# Swapping side chains on a nanobody against an SDH C-terminal domain-containing protein

The target is an SDH C-terminal domain-containing protein from an Actinomycetota bacterium.

Target sequence: MAALARAGSSVQVANRTPERRDETVAIGNTVRAGSTKPVEIDKVGQCATIINTTPQGMAGVAPDAVPFNPQGLVSHHCVLDAVYHPLETPLLRAARERGCTVVDGLDMLCAQAARQQELWLARRPDVALMRRAALAELAKSQR

Starting nanobody, numbered sequentially along the chain: QVQLVESGGGLVQPGRSLRLSCAASGYGYILLYMAWYRQAPGKQRELVASILSGVGPNYADSVKGRFTISRDNGKNTVYLQMNSLKPEDTAVYYCNVRFRGYWGQGTQVTVSS

Co-folded model of the target and the binder:
Amino acid sequence: MAALARAGSSVQVANRTPERRDETVAIGNTVRAGSTKPVEIDKVGQCATIINTTPQGMAGVAPDAVPFNPQGLVSHHCVLDAVYHPLETPLLRAARERGCTVVDGLDMLCAQAARQQELWLARRPDVALMRRAALAELAKSQR
Amino acid sequence: QVQLVESGGGLVQPGRSLRLSCAASGYGYILLYMAWYRQAPGKQRELVASILSGVGPNYADSVKGRFTISRDNGKNTVYLQMNSLKPEDTAVYYCNVRFRGYWGQGTQVTVSS
């Protein structure tokens, strides 16, 4: 299971499977040397920003699971969950209860899509509109 | 876990067209943000086109006007229509679920006279 966390200018990667963690670290360093380092999963709370990229919390896969123990989360943490089915995962619920800033998976997708459009179209798209459109598609898929 | 299978690659002459398909399967995943990447020999993998369901497609400058990404809702399949192919489009093309780490095995496209 992989979780991504930011500490300063570098990304730290945690996964319960060391081989998968080390593969992800190697990929990050291929993109930008020195950008990515491993971190033990029980120490992700030392990072200011934490991102779940695992399917933990996803409906139909592991709906009640969390990628790491959220007990160490406090109000200065920013917690992002790439899962968007459901939008409120167990991780995000726990993070919100502990006063964290939370970002759901649909917000992440829309922000990345908007940034890509800015890069390729030289325009800042309406992210709120993008989220509404994507949310409507998600609702249709859930019927 | 999601499995992605690309198909439709081949050897074609410059100026011709190919249509790539990416079939996604797995545990009831709702796959909202899909992309095509390519990797030429000795180069890094680069994003070519992406599509966010409900929002629409986006393209790299090098392929705008020539490539079209689209999606078949009923089959969970993503397509890349590649028109006016050039030798510089030669690469292995990969389908990807963006920000999930799911990749296919790739399909080779070779544009050569």

All structures and binding effects described here are computed predictions, not measurements.

## Leu33 and Lys98

Would leucine in place of the binder's Tyr33, with lysine in place of Arg98, likely compromise its hold on the target? Yes, the hold is predicted to weaken.

In the starting design, Tyr33 of CDR1 rests against the target's Leu109 and Ala113, while Arg98 of CDR3 only grazes Leu109. The variant has no reliable pose, and either swap could be responsible. The starting sequence remains the working design.

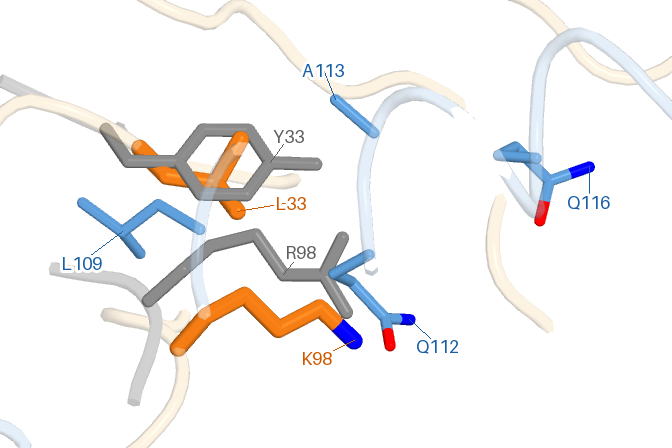
Leu33 and Lys98 near target Leu109, Gln112, Ala113 and Gln116, with old side chains gray, new ones orange and target residues blue. Here and below, any dashes link polar atoms that lie close in one sampled model; a bond that most other predictions lack is treated as absent in the text.

## Trp33 and Val53

Does tryptophan in place of Tyr33, with valine in place of Ser53, sacrifice binding strength? No, predicted strength is preserved.

Trp33 keeps the contact with target Leu109 but loses Ala113. In CDR2, Val53 lies against target Glu137 as serine did. Binder Leu32 also reaches Glu137, and binder Leu52 reaches Met130, without a net benefit. Neither swap is kept.

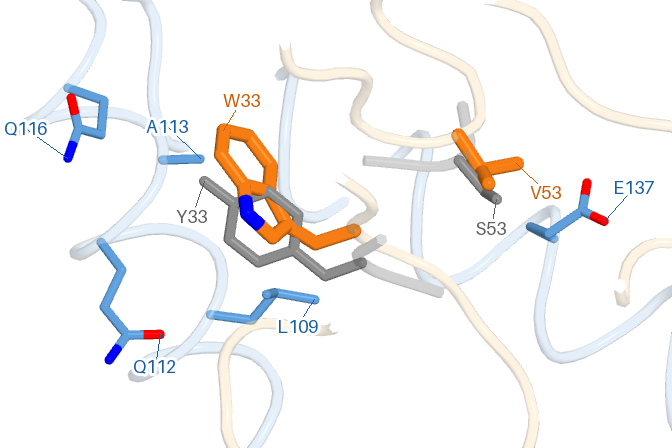
Trp33 and Val53 with target Leu109, Gln112, Ala113, Gln116 and Glu137.

## Asn98

Does the variant with asparagine in place of Arg98 show enhanced affinity over the working design? Yes, predicted affinity is enhanced.

Where arginine made only glancing contact, asparagine hydrogen-bonds to target Tyr84 and packs against Tyr84 and Leu109. The short, neutral amide seems a better fit for this spot. Binder Phe99 gains target Ala113 and Gln116, and binder Leu52 gains Met130, although Leu32 gives up its backbone hydrogen bond to the target's Tyr84. Asn98 joins the working design.

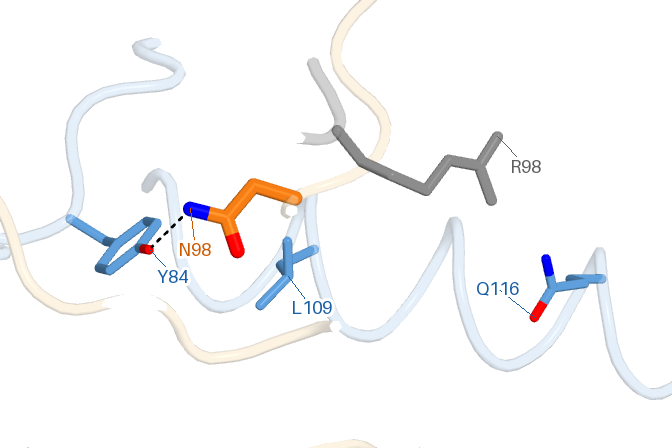
Asparagine in place of Arg98, with target Tyr84, Leu109 and Gln116.

## Phe59 and Leu99

Would the binder bind better or worse with phenylalanine in place of Tyr59 and leucine in place of Phe99? Neither; it is expected to be similar.

CDR2 position 59 just brushes target Leu121 either way. Leu99 retains target Leu109, Gln112 and Ala113 but loses Gln116, so a smaller hydrophobic group appears adequate here. Among other shifts, binder Arg71 forms a salt bridge with target Glu137, while binder Tyr29 leaves Tyr84. The working design is unchanged.

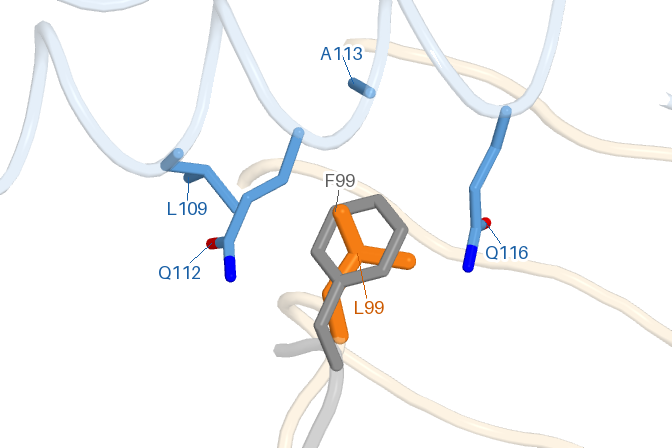
Leucine in place of Phe99, with target Leu109, Gln112, Ala113 and Gln116.

## His99

Would histidine in place of Phe99 likely compromise the binder's hold? Yes, it would probably loosen.

Phenylalanine covers a helical patch made of target Leu109, Gln112, Ala113 and Gln116. With histidine, the binder cannot be placed confidently. Since leucine was tolerated in the previous variant, nonpolar character may matter more than a ring. Phe99 stays.

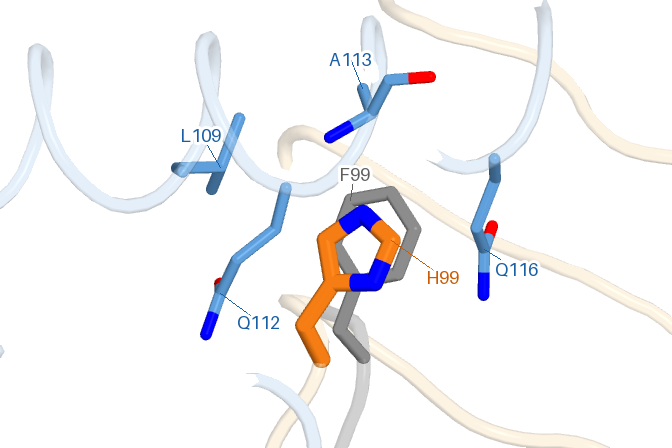
Histidine in place of Phe99, with target Leu109, Gln112, Ala113 and Gln116.

## Arg29 and Gln33

Does arginine in place of Tyr29, with glutamine in place of Tyr33, sacrifice binding strength? No, computed strength holds about level.

Tyr29 packs against target Met58 and Tyr84, whereas arginine finds no lasting partner. Tyr33 now touches target Leu109 and Gln116, hydrogen-bonding to the latter, and glutamine only skims both. These losses do not explain the level outcome, which suggests neither tyrosine is essential. The swaps are not carried forward.

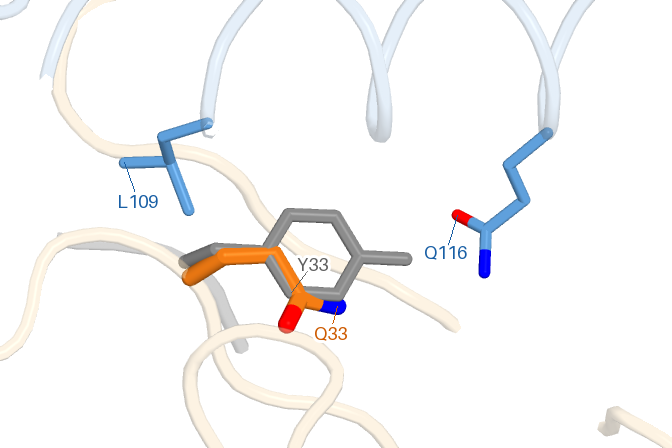
Glutamine in place of Tyr33, with target Leu109 and Gln116.

## Gly32 and Leu99

Does the variant with glycine in place of Leu32 and leucine in place of Phe99 show enhanced affinity? No, predicted affinity is greatly diminished.

Leu32 in CDR1 sits against target Tyr84 and Leu109. Glycine removes that side chain and can make the loop more flexible, and no dependable pose remains. Leu99 was tolerated earlier, so glycine is the likelier cause, though this pair cannot establish it. Both are dropped.

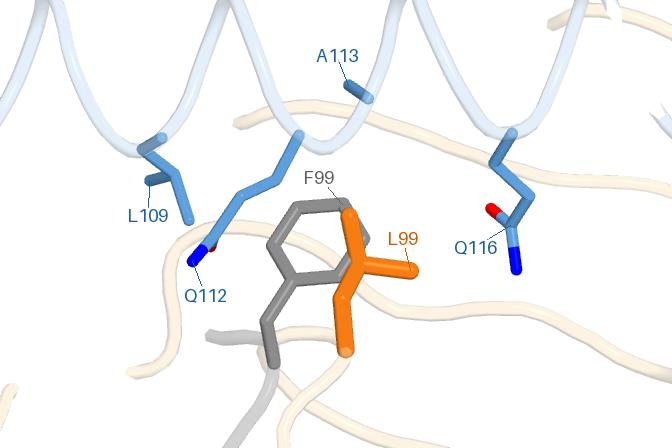
Leucine in place of Phe99, with target Leu109, Gln112, Ala113 and Gln116.

## Thr32

Would the binder bind better or worse with threonine in place of Leu32? Much worse, according to the prediction.

This swap isolates position 32, and the pose again becomes uncertain. Threonine is shorter and carries a hydroxyl, so it probably cannot replace leucine's hydrophobic packing against target Tyr84 and Leu109. The working design keeps Leu32.

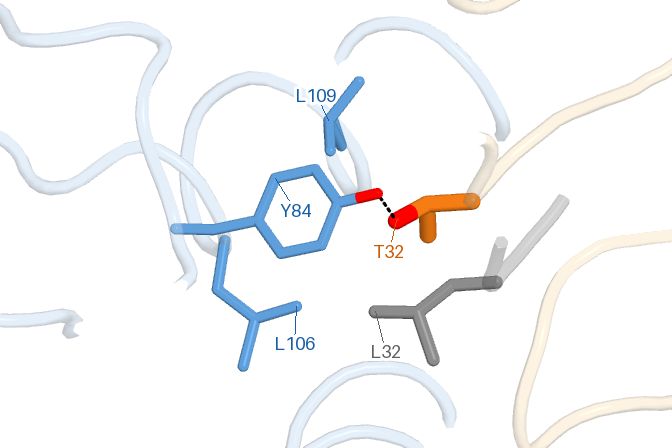
Threonine in place of Leu32, with target Tyr84, Leu106 and Leu109.

## Lys52

Would lysine in place of Leu52 likely compromise the binder's hold? Yes, and the predicted loss is large.

Leu52 of CDR2 nestles against target Leu109 and Met130, both nonpolar helix residues. The lysine variant yields no trustworthy pose, plausibly because burying a charge there means shedding water with little in return. It is set aside.

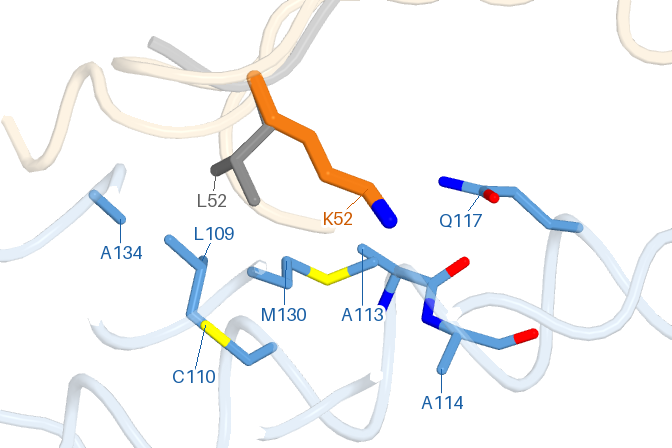
Lysine in place of Leu52, laid onto the earlier design's pose, with target residues including Leu109, Ala113 and Met130.

## Arg52 and Tyr54

Does arginine in place of Leu52, with tyrosine in place of Gly54, sacrifice binding strength? Yes, a great deal of predicted strength is lost.

Arginine again puts a charge where leucine met target Leu109 and Met130. Gly54 lightly touches target Ala133 and Glu137, and a bulky ring might crowd them. With no settled pose and both swaps made together, the blame cannot be divided. Neither is adopted.

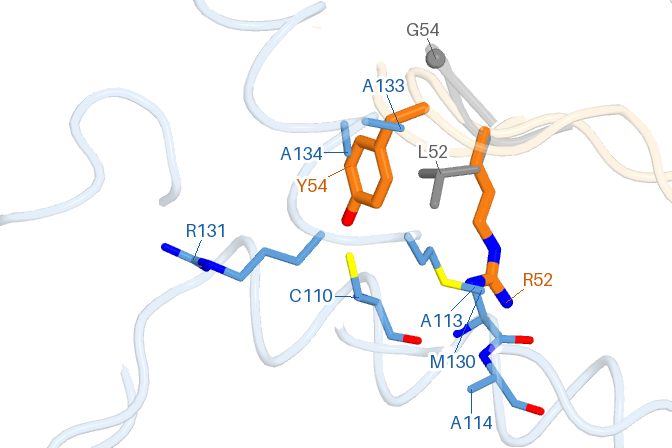
Arg52 and Tyr54, laid onto the earlier design's pose, with target residues including Met130, Ala133 and Ala134.

## Glu28

Does the variant with glutamate in place of Gly28 show enhanced affinity? No, computed affinity falls sharply.

Gly28 makes only faint contact with target Ala59, yet the variant loses a confident pose. The contacts do not account for this; perhaps CDR1 needs a backbone shape that glycine adopts more easily. Gly28 stays.

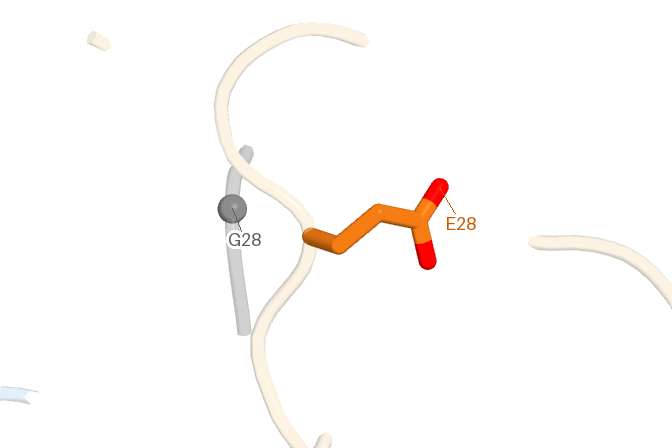
Glutamate in place of Gly28, laid onto the earlier design's pose, with no target residue close enough to draw.

## Lys30 and Leu53

Would the binder bind better or worse with lysine in place of Ile30 and leucine in place of Ser53? Better, the prediction indicates.

Lys30 preserves the backbone hydrogen bond to target Tyr84 but gives up isoleucine's packing on His85, Leu138 and Ser141. Leu53 keeps serine's contact with target Glu137 and extends to Leu138. Binder Tyr33 loses target Leu109. The new leucine pairing may help, as may a positive charge near Glu137, but neither swap is tested alone. Both enter the working design.

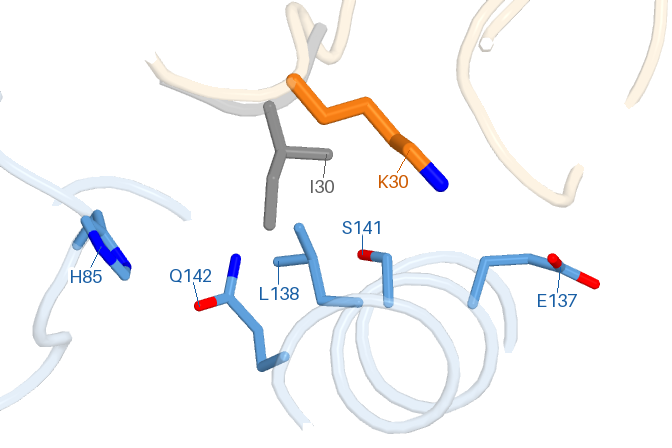
Lysine in place of Ile30, with target His85, Glu137, Leu138, Ser141 and Gln142.

## Ala50 and Glu53

Would alanine in place of Ser50, with glutamate in place of Leu53, likely compromise the binder's hold? Yes, the modelled hold weakens.

Position 50 in CDR2 remains at the fringe of target Gln116. Glu53 loses target Leu138 and brings its negative charge close to Glu137. Repulsion and lost packing are the likely explanation, although Ala50 could contribute. The working design stands.

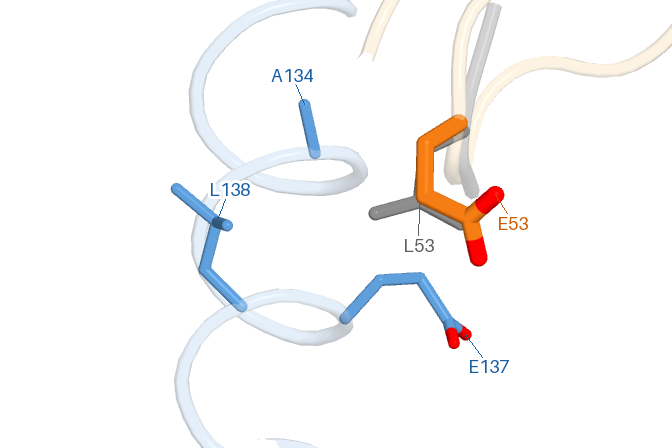
Glutamate in place of Leu53, with target Ala134, Glu137 and Leu138.

## Glu53 and Leu99

Does glutamate in place of Leu53, with leucine in place of Phe99, sacrifice binding strength? Yes, predicted strength drops steeply.

Leu53's packing on target Glu137 and Leu138 and Phe99's on the Leu109 helix are disturbed together, and no credible pose emerges. The drop exceeds that of the previous Glu53 variant, hinting that Leu99 is less well tolerated once another contact is weakened. Neither swap is retained.

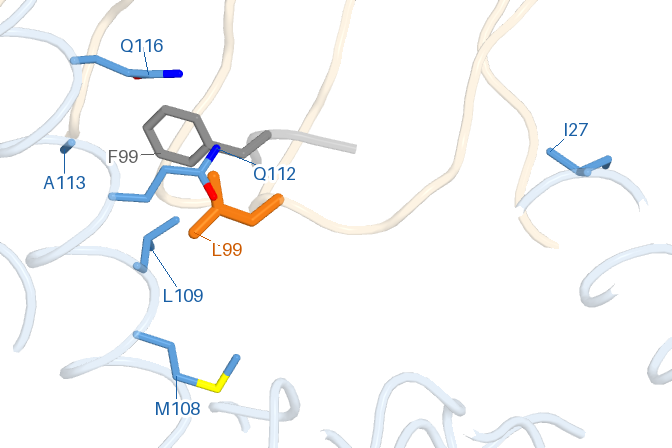
Leucine in place of Phe99, with target residues including Leu109, Gln112, Ala113 and Gln116.

## Ile32 and Lys101

Does the variant with isoleucine in place of Leu32 and lysine in place of Gly101 show enhanced affinity? Yes, computed affinity rises.

Ile32 keeps leucine's current contacts with target Tyr84, Leu109 and Leu138, and adds Leu106. It branches like threonine but is larger and nonpolar, which may suit this hydrophobic cluster. CDR3 position 101 has no steady target contact before or after, though an indirect effect remains possible. Binder Lys30 gains a hydrogen bond to the backbone of target Glu137, while binder Glu46 leaves Trp120. Both swaps are kept.

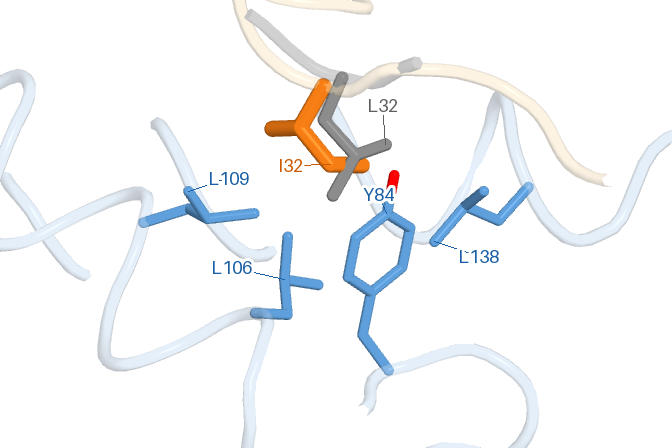
Isoleucine in place of Leu32, with target Tyr84, Leu106, Leu109 and Leu138.

## What this target wants from a binder

The best design carries Lys30, Ile32, Leu53, Asn98 and Lys101. It has a confidently modelled interface and is predicted to bind far better than the starting nanobody.

Final sequence: QVQLVESGGGLVQPGRSLRLSCAASGYGYKLIYMAWYRQAPGKQRELVASILLGVGPNYADSVKGRFTISRDNGKNTVYLQMNSLKPEDTAVYYCNVNFRKYWGQGTQVTVSS

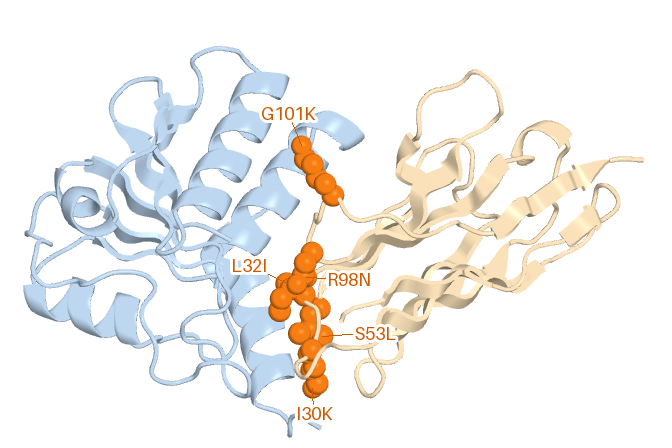
The final complex, with the target pale blue, the binder pale orange and side chains that differ from the start as orange spheres.

The predictions favor hydrophobic side chains at the heart of the interface: isoleucine or leucine at binder position 32 against target Tyr84 and Leu109, leucine at 52 against Met130, leucine at 53 beside Glu137 and Leu138, and phenylalanine at 99 along the helix from Leu109 to Gln116. They also favor asparagine at 98, whose hydrogen bond to target Tyr84 accompanies one from the backbone of binder Lys30. Binder Leu47, Asn58 and Ala60 cover target Trp120 but were never varied, while positions 29 and 33 appear more forgiving.

The predictions argue against small or polar residues at binder position 32, positive charge at 52, negative charge at 53, histidine at 99 and glutamate in place of Gly28.